# Mutating an antibody Fv against HPr

The target is the phosphocarrier protein HPr from Psittacicella.

Target sequence: MTVSKDLIITAPHGIHMRPATAFAKAAKEFESKVTITAAGETVSAKSPVKIISLNLAKDTAITLTCDGADEEKALETLSALINTLE

Starting Fv, with heavy and light chains each numbered sequentially: VH: DVQLVESGGGLVQPGGSRKLSCSASGFTFSDYYMHWVRQAPEKGLEWVAYISRAGRLKYYADTVKGRFTISRDDPKNTLFLQMTSLRSEDTAMYYCVRDKDTRYEYGIDFWGQGTTLTVSS VL: DIVMTQATSSVPVTPGESVSISCRSSKSLQFLPGITALYWFLQRPGQSPQLLIYRASNRFSGVPDRFSGSGSGTAFTLTISRLEAEDVGVYYCMQDLDVPFTFGAGTKLELK

Folding the sequences together gives this model.
């Protein structure tokens, strides 16, 4: 089973090195596979390098997907975190 | 001119508490991530913590997690480090460091003069 | 944690010579093609550290062109050509790829 949520990037400067590292670190706390999809490209959200490769600017639409035993907790926690990234 | 001026150090007994301050001037403080980095006497540099621009994200080195709290007061252009349960290994010069965090360029660029904390019986 | 290793702790130097300082990381610091999460700082005696090189090879504003950084992946070098007396001090490499951010132990340049 998988769970997903559509989100908008609110970080004023987009998701670059510091926010990407913060998100990836949080995602690694969960057993679930965590991915971000933007503009048809999907990457692991447990890799700061992969997140940065998506070039996520402010107001970019993404889909956050979690798949695993803790998928619902992961989705809830990580979607809330995305909204606090700077 | 960019300035970062730390204060609040001094002598503290083990188990004690202390709050360090860093006063910033010469730049728009709210545009920057801020860090604390420390240097024990005659030793190398150890990153301690950082705080994001709006203060919503805070990260700590494992050596201080649970004991130290980083915070900022942007109207006063001031960065803080609240320290509790201090140990002798926390003895160091503490530097306030700013971080531009721009895409594909430099982040950490300026360091304050430091304030010395000594944790000793 | 990413371990940063500066194998040489001290190098005696003479003004006018060229000197190279090495740094290794336990993990690749390549962030994107052409973007490497490596810094070089200089701490002169009695002073706080100052930025010299960011992203492995870029000189910070005001840093003389006798300072150059090179390397990629896990191996990095800071080279000082035509060393001047004011270049003495301790040189640190640092990575900012992942928290905790980590420094090398430092390489001290001191006049013979």
């Amino acid at each position: 089973m998988t769970v997903s949520k559509d989100l908008i990037i609110t970080a004023p400067h987009g998701i670059h090195m510091r926010p990407a590292t913060a998100f990836a670190k949080a995602a690694k706390e969960f057993e679930s596979k965590v991915t971000i999809t933007a503009a048809g490209e999907t990457v692991s959200a447990k890799s700061p390098v992969k997140i940065i490769s998506l070039n996520l600017a402010k107001d970019t639409a993404i889909t956050l997907t979690c798949d695993g035993a803790d998928e619902e907790k992961a989705l809830e926690t990580l979607s809330a975190l995305i909204n606090t990234l700077e | 001119d960019v300035q970062l001026v730390e204060s609040g150090g001094g002598l503290v007994q083990p188990g004690g508490s202390r709050k360090l301050s860093c006063s910033a001037s010469g730049f728009t403080f709210s545009d920057y991530y801020m860090h604390w980095v420390r240097q024990a006497p005659e030793k190398g540099l150890e990153w301690v913590a950082y705080i994001s621009r709006a203060g919503r994200l805070k990260y700590y080195a494992d050596t201080v997690k649970g004991r130290f709290t980083i915070s900022r007061d942007d109207p006063k252009n001031t960065l803080f480090l609240q320290m509790t349960s201090l140990r002798s290994e926390d003895t160091a010069m503490y530097y306030c460091v700013r971080d531009k965090d721009t895409r594909y360029e430099y982040g950490i660029d300026f360091w304050g003069q430091g304030t010395t904390l000594t944790v000793s019986s | 944690d990413i371990v940063m290793t500066q194998a040489t702790s001290s190098v005696p130097v003479t003004p006018g010579e060229s000197v190279s300082i090495s740094c290794r990381s336990s993990k690749s610091l390549q962030f994107l093609p052409g973007i490497t999460a490596l810094y070089w700082f200089l701490q002169r005696p009695g002073q706080s550290p100052q930025l010299l090189i960011y992203r492995a090879s870029n000189r910070f504003s005001g840093v003389p062109d006798r300072f150059s950084g090179s390397g990629s992946g896990t191996a990095f070098t800071l080279t000082i050509s035509r060393l001047e007396a004011e270049d003495v001090g301790v040189y640190y490499c640092m990575q900012d790829l992942d928290v905790p951010f980590t420094f090398g132990a430092g390489t001290k340049l001191e006049l013979k």

All structures and binding outcomes here are computed, and none has been tested experimentally.

## Heavy A54→S/R56→K/L57→Y

In CDR-H2, heavy A54 and R56 hold the target's last residue, E86, through backbone hydrogen bonds and an arginine salt bridge, while heavy L57 rests on target L85. Introducing these mutations sharply lowers predicted affinity. No reliable pose emerges, so the culprit is unclear.

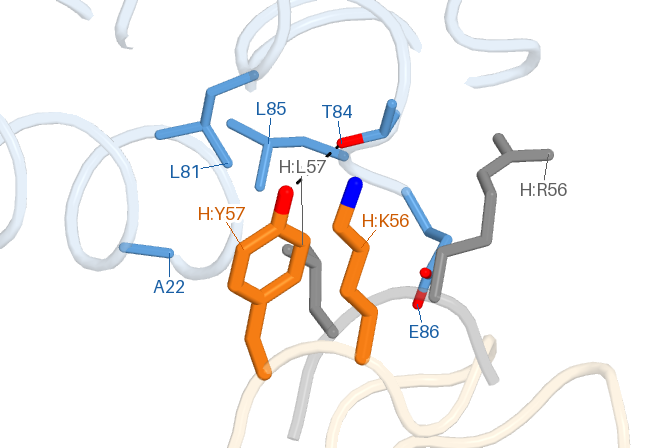
Heavy L57→Y and R56→K near target T84, L85 and E86, with old side chains gray, new ones orange and target residues blue. Dashes in these pictures mark polar contacts in a single prediction; the text counts only contacts that most of the models share.

## Heavy R103→N, light D96→F

Heavy R103 touches target H16 and hydrogen-bonds to N55, and light D96 forms a salt bridge with target R18. This pair produces much weaker predicted binding. The complex cannot be modelled with confidence, but taking a countercharge away from R18 is a plausible cost.

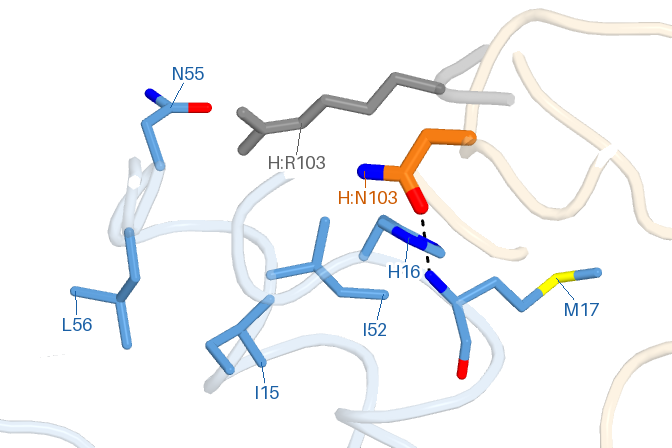
Heavy R103→N near target H16 and N55.

## Heavy Y33→K/Y59→L

Heavy Y33 lies against target R18, and heavy Y59 against target A22. Were the binder to take on both mutations, the expected result would be a large loss of binding. There is no trustworthy pose to inspect, though a lysine beside R18 could repel it.

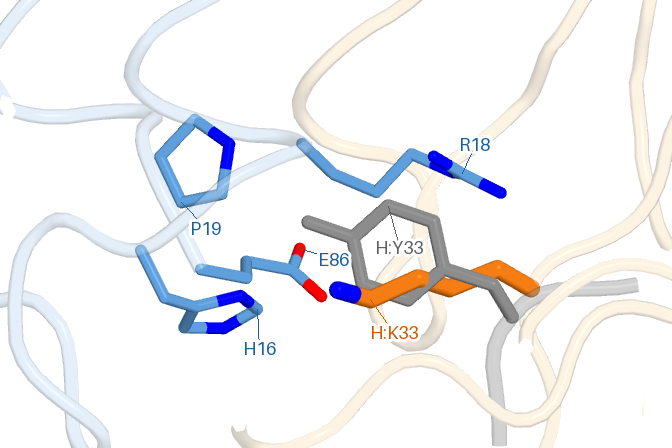
Heavy Y33→K near target H16, R18 and P19.

## Heavy D101→Y, light D98→W/V99→Y

Heavy D101 hydrogen-bonds to target H16 and touches R18. In CDR-L3, light D98 only grazes the target, while light V99 contacts target K25. The computed consequence is roughly preserved binding.

The tryptophan spreads over the target from T21 to K28, and both tyrosines find packing, but the hydrogen bonds from heavy 101 and light 99 disappear. Added surface may simply offset lost polar contacts. The starting Fv remains the template.

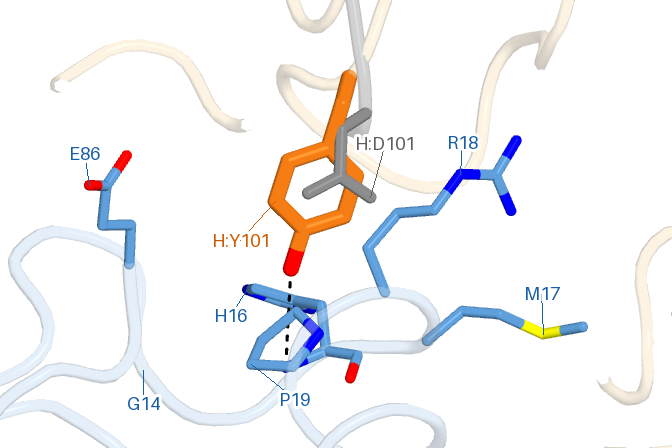
Heavy D101→Y near target H16, R18 and P19.

## Heavy R53→Y

Heavy R53 sits against target H13 and hydrogen-bonds with E86. Predicted affinity after this mutation stands above the template's.

The tyrosine keeps the backbone bond to E86, packs against H13, H16 and E86, and adds a hydrogen bond to H16. An aromatic ring probably suits these histidines better than a flexible cation does. This design becomes the template.

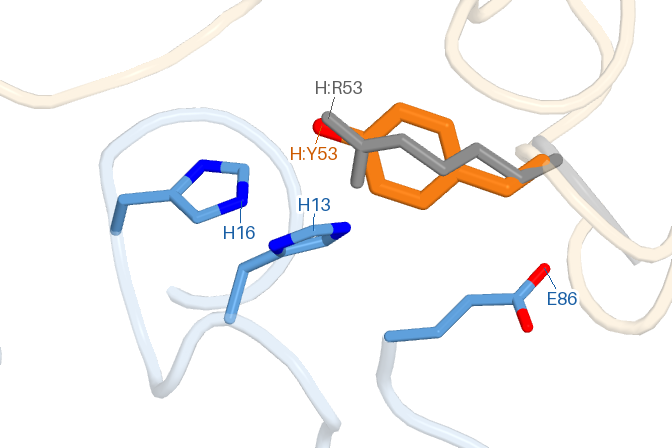
Heavy R53→Y among target H13, H16 and E86.

## Heavy I108→M

Heavy I108, in CDR-H3, only brushes target R18. Introducing methionine lowers predicted affinity.

The new side chain makes no lasting target contact, and small gains elsewhere do not explain the decline. The branched isoleucine may help support the loop, and it stays.

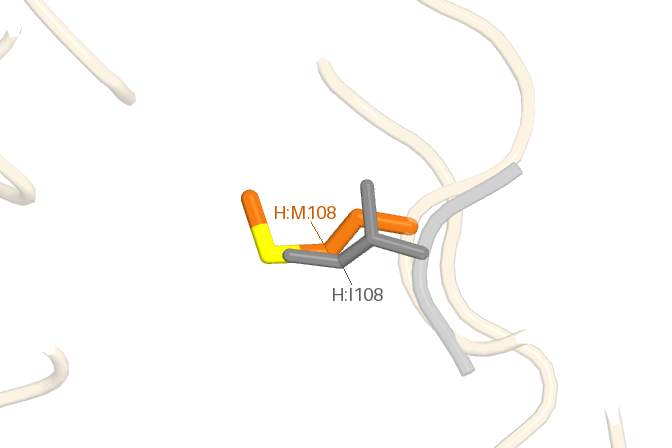
Heavy I108→M, with no target residue close enough to draw.

## Heavy R56→H/D101→R, light V99→S

Heavy R56 forms its salt bridge with target E86, heavy D101 hydrogen-bonds along target H16 to R18, and light V99 meets target K25. Together, the mutations produce weaker modelled binding.

The histidine touches only T84, the serine keeps just the backbone bond to K25, and the new arginine puts positive charge beside R18. Repulsion and lost hydrogen bonds could both contribute.

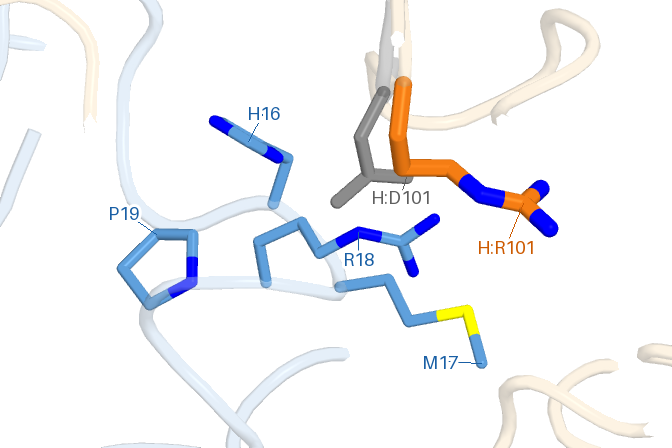
Heavy D101→R near target H16, M17 and R18.

## Heavy Y53→F/D101→Y

Heavy Y53 and D101 both hydrogen-bond to target H16. Were the binder to take on these aromatic replacements, we would expect essentially no change in binding.

Both bonds vanish, but the phenylalanine still packs against H13 and E86, and the tyrosine lies on M17 and R18. This suggests that the ring at heavy 53 matters more than its hydroxyl. The template is unchanged.

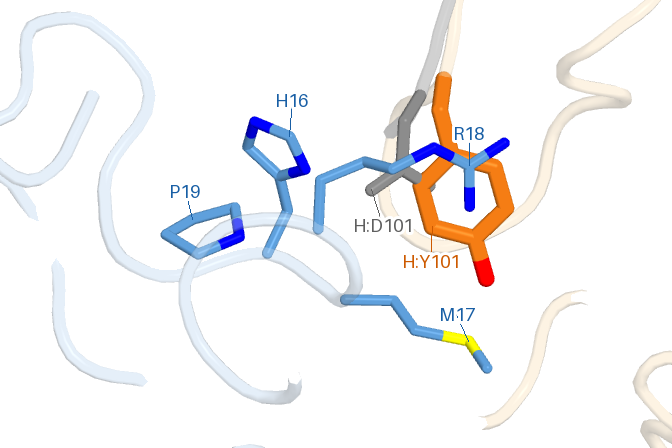
Heavy D101→Y near target H16, M17 and R18.

## Heavy S52→H, light D96→Y

Heavy S52 hydrogen-bonds to target E86, and light D96 pairs with target R18. The predicted consequence is severely weakened binding.

No dependable pose results. Histidine may crowd E86, and this is another large loss in which an aromatic replaces light D96, although neither design isolates that mutation.

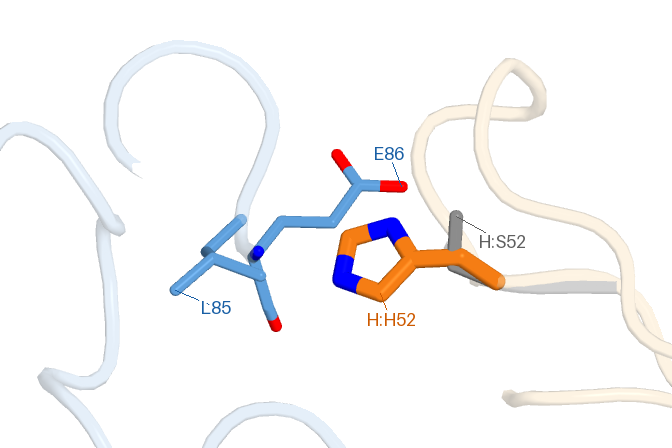
Heavy S52→H near target L85 and E86, with the variant overlaid on the earlier design's pose.

## Heavy D101→S, light V99→T

Heavy D101 runs along target H16, M17 and R18, while light V99 packs against target K25 and bonds to it through the backbone. Computed affinity after these mutations exceeds the template's.

The serine keeps only a hydrogen bond to H16. The threonine, shaped like valine but polar, adds a hydrogen bond to K25, and neighboring light D98 gains a salt bridge to that lysine. A better polar match for K25 may be the benefit, though either mutation could be responsible. Both enter the template.

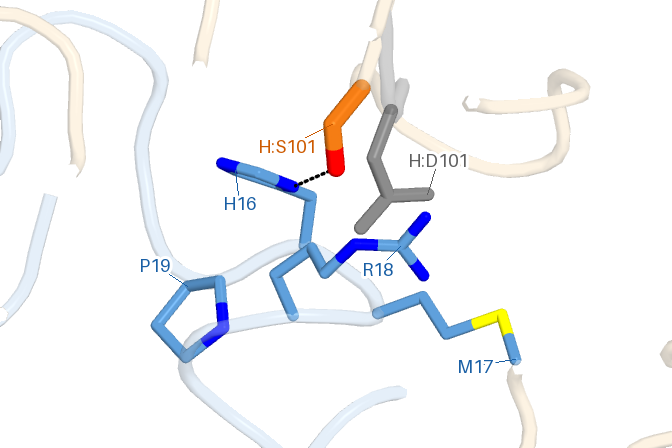
Heavy D101→S near target H16, M17 and R18.

## Heavy Y53→L/R56→F, light L97→R

Heavy Y53 contacts target H13, H16 and E86, heavy R56 grips the target's C-terminal residues, and light L97 skims target M17 and T21. Introducing this trio reduces predicted affinity.

The leucine loses both histidines, the phenylalanine touches only T84, and the arginine finds little to do. The looser hold of CDR-H2 is the likeliest explanation.

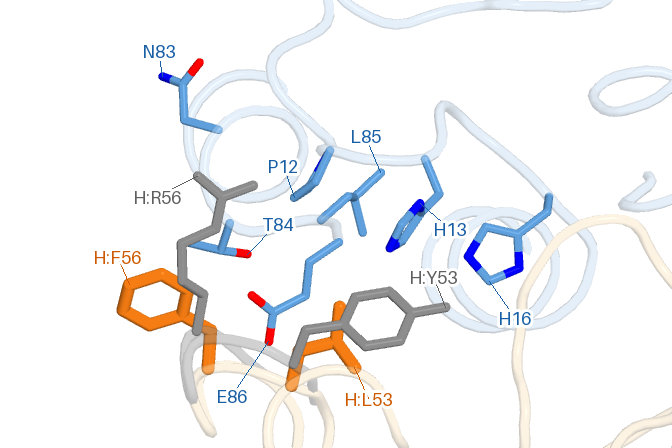
Heavy R56→F and Y53→L near target H13, T84 and E86.

## Heavy D99→Q/G107→Q, light A37→Y

Heavy D99 forms a salt bridge with target R18. Heavy G107 and light A37 barely reach target R18 and M17, respectively. These mutations produce far weaker computed binding.

The salt bridge disappears and the pose shifts. The tyrosine reaches T21, but light F31 leaves M17 and heavy Y59 leaves A22. Lost charge pairing and extra bulk at two small positions are both plausible causes.

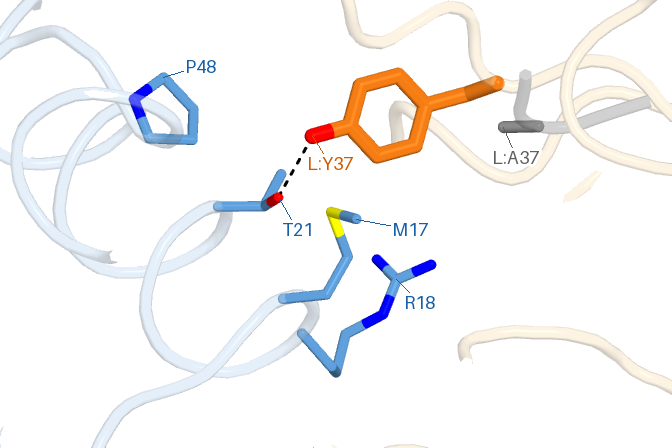
Light A37→Y near target M17, R18 and T21.

## Heavy R103→N, light T99→E

Heavy R103 now rests on target N55, and light T99 hydrogen-bonds to target K25. Were the binder to adopt this pair, the predicted result would be a loss of binding.

The asparagine has no stable target contact. The glutamate keeps the backbone bond to K25 but forms no salt bridge, a reminder that nearby opposite charges need suitable geometry to pair. Either mutation could account for the drop.

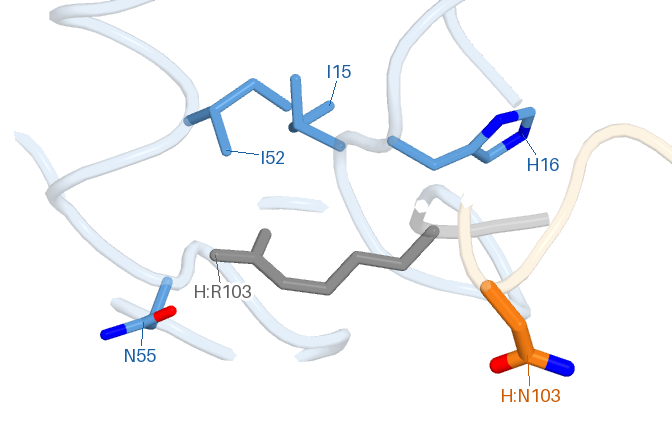
Heavy R103→N near target H16, I52 and N55.

## Heavy R56→K

Heavy R56 packs against target T84 and E86, hydrogen-bonds to the L85 backbone and forms a salt bridge with E86. The modelled consequence of lysine is preserved binding.

Packing and the backbone bond to E86 survive, while the salt bridge and L85 bond go. A long, flexible, positive side chain seems sufficient, which also makes this mutation an unlikely sole cause of the first design's loss. The template keeps arginine.

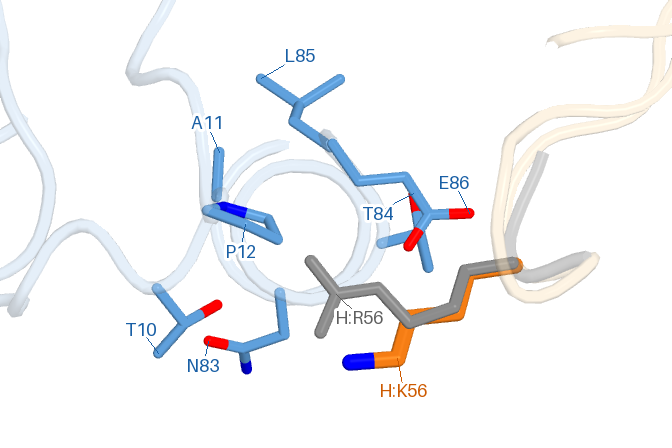
Heavy R56→K near target T84, L85 and E86.

## Heavy A54→E/L57→M/D99→E

Heavy A54 bonds to target E86 through its backbone, heavy L57 touches target T84 and L85, and heavy D99 pairs with target R18. Predicted affinity after these mutations is higher than the template's.

The methionine reaches P19, L85 and E86, and heavy E99 keeps the salt bridge. Heavy E54 retains the backbone bond but brings like charge near E86. Better packing or a longer reach to R18 may outweigh that repulsion, though the effects cannot be separated. All three are carried forward.

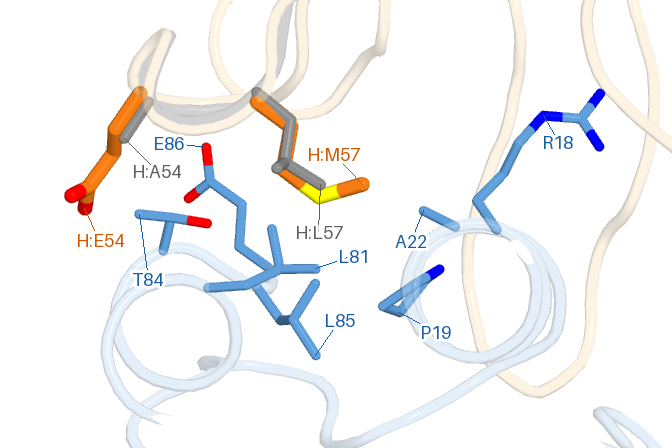
Heavy L57→M and A54→E near target P19, L85 and E86.

## Heavy Y33→F, light F31→D

Heavy Y33 packs against target R18, and light F31 covers a hydrophobic patch of target M17, P48, V49 and I52. Introducing these mutations greatly lowers expected affinity.

Heavy F33 still meets R18, whereas the aspartate hardly touches the patch. Placing a charge against a greasy surface is the likelier problem, although the lost tyrosine hydroxyl may also matter.

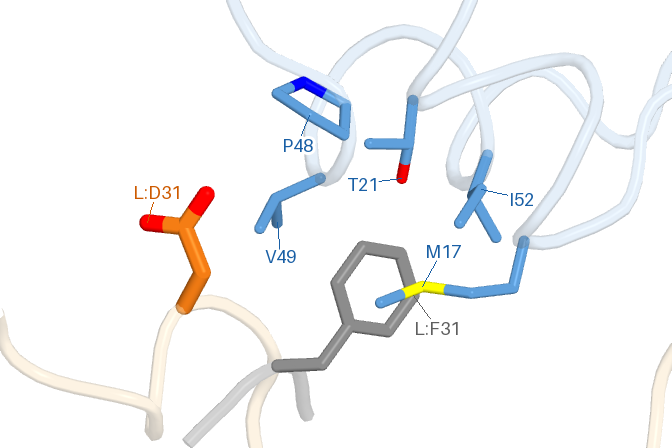
Light F31→D near target M17, P48, V49 and I52.

## Light F31→V

Here the same light F31, spanning target M17, P48, V49 and I52, changes alone. Valine produces virtually unaltered predicted binding.

It retains only M17, but light L32 picks up I52. The patch appears to accept a smaller nonpolar residue when a neighbor helps cover it. The template keeps phenylalanine.

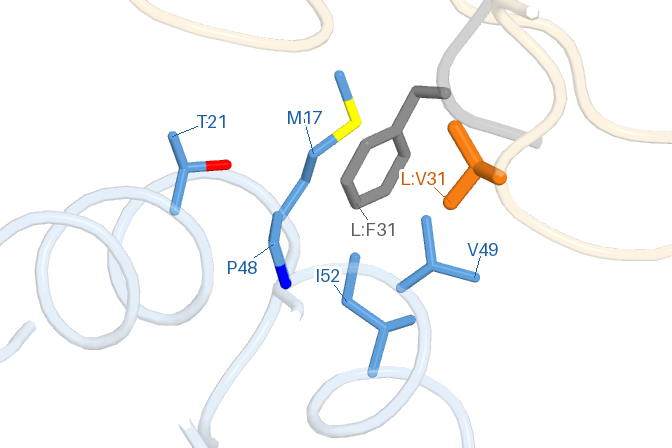
Light F31→V near target M17, P48, V49 and I52.

## Heavy Y53→F/G55→L

Heavy Y53 packs against target H13 and E86, and both it and heavy G55 make backbone hydrogen bonds to E86. Were the binder to take on this pair, the computed result would be a steep loss of binding.

The leucine packs against T84, L85 and E86, while heavy R56 loses its contacts with T10, T84 and L85. Since Y53→F was tolerated in an earlier combination, suspicion falls on the leucine, which may displace R56 or strain a turn that needs glycine.

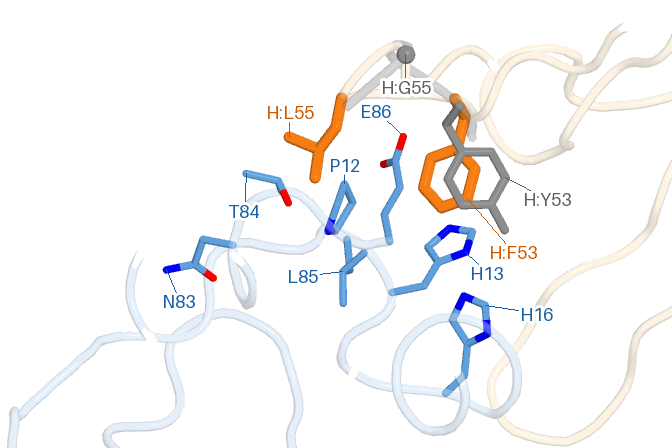
Heavy Y53→F and G55→L near target H13, T84, L85 and E86.

## The overall best design

The best design carries heavy R53→Y/A54→E/L57→M/D99→E/D101→S and light V99→T. Its interface is confidently modelled, and its predicted binding is far better than that of the starting Fv.

Final sequences: VH: DVQLVESGGGLVQPGGSRKLSCSASGFTFSDYYMHWVRQAPEKGLEWVAYISYEGRMKYYADTVKGRFTISRDDPKNTLFLQMTSLRSEDTAMYYCVREKSTRYEYGIDFWGQGTTLTVSS VL: DIVMTQATSSVPVTPGESVSISCRSSKSLQFLPGITALYWFLQRPGQSPQLLIYRASNRFSGVPDRFSGSGSGTAFTLTISRLEAEDVGVYYCMQDLDTPFTFGAGTKLELK

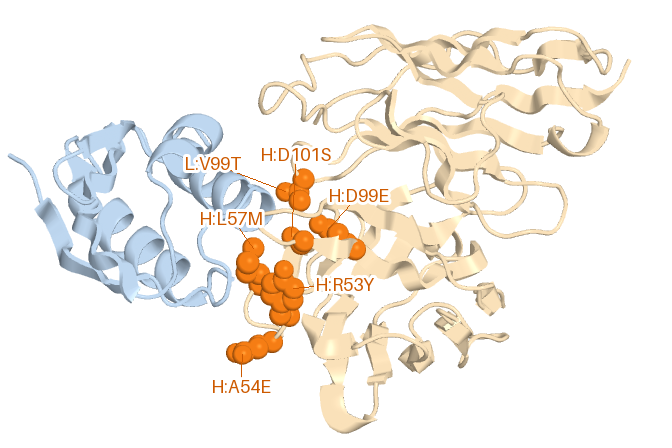
The final complex, with the target pale blue, the binder pale orange and the mutated side chains as orange spheres.

## What this target wants from a binder

The predictions favor an interface built around target R18 and E86. R18 wants acidic partners at heavy 99 and light 96, with aromatic packing from heavy Y33 and light F101. E86 is cradled by CDR-H2, where the favored pattern is serine at 52, an aromatic at 53 that also meets target H13, glycine at 55, and arginine or lysine at 56. Methionine at heavy 57 extends the packing to target P19.

Around that core, the models favor a nonpolar residue at light 31 for the M17 patch, serine at heavy 101 for H16, threonine at light 99 for K25, and keeping heavy R103 and I108.

They argue against neutralizing R18's partners, placing positive charge beside it, charging the hydrophobic patch, or adding bulk at heavy 52 and 55. Those warnings come from combined mutations, so they are best read as patterns rather than verdicts on single residues.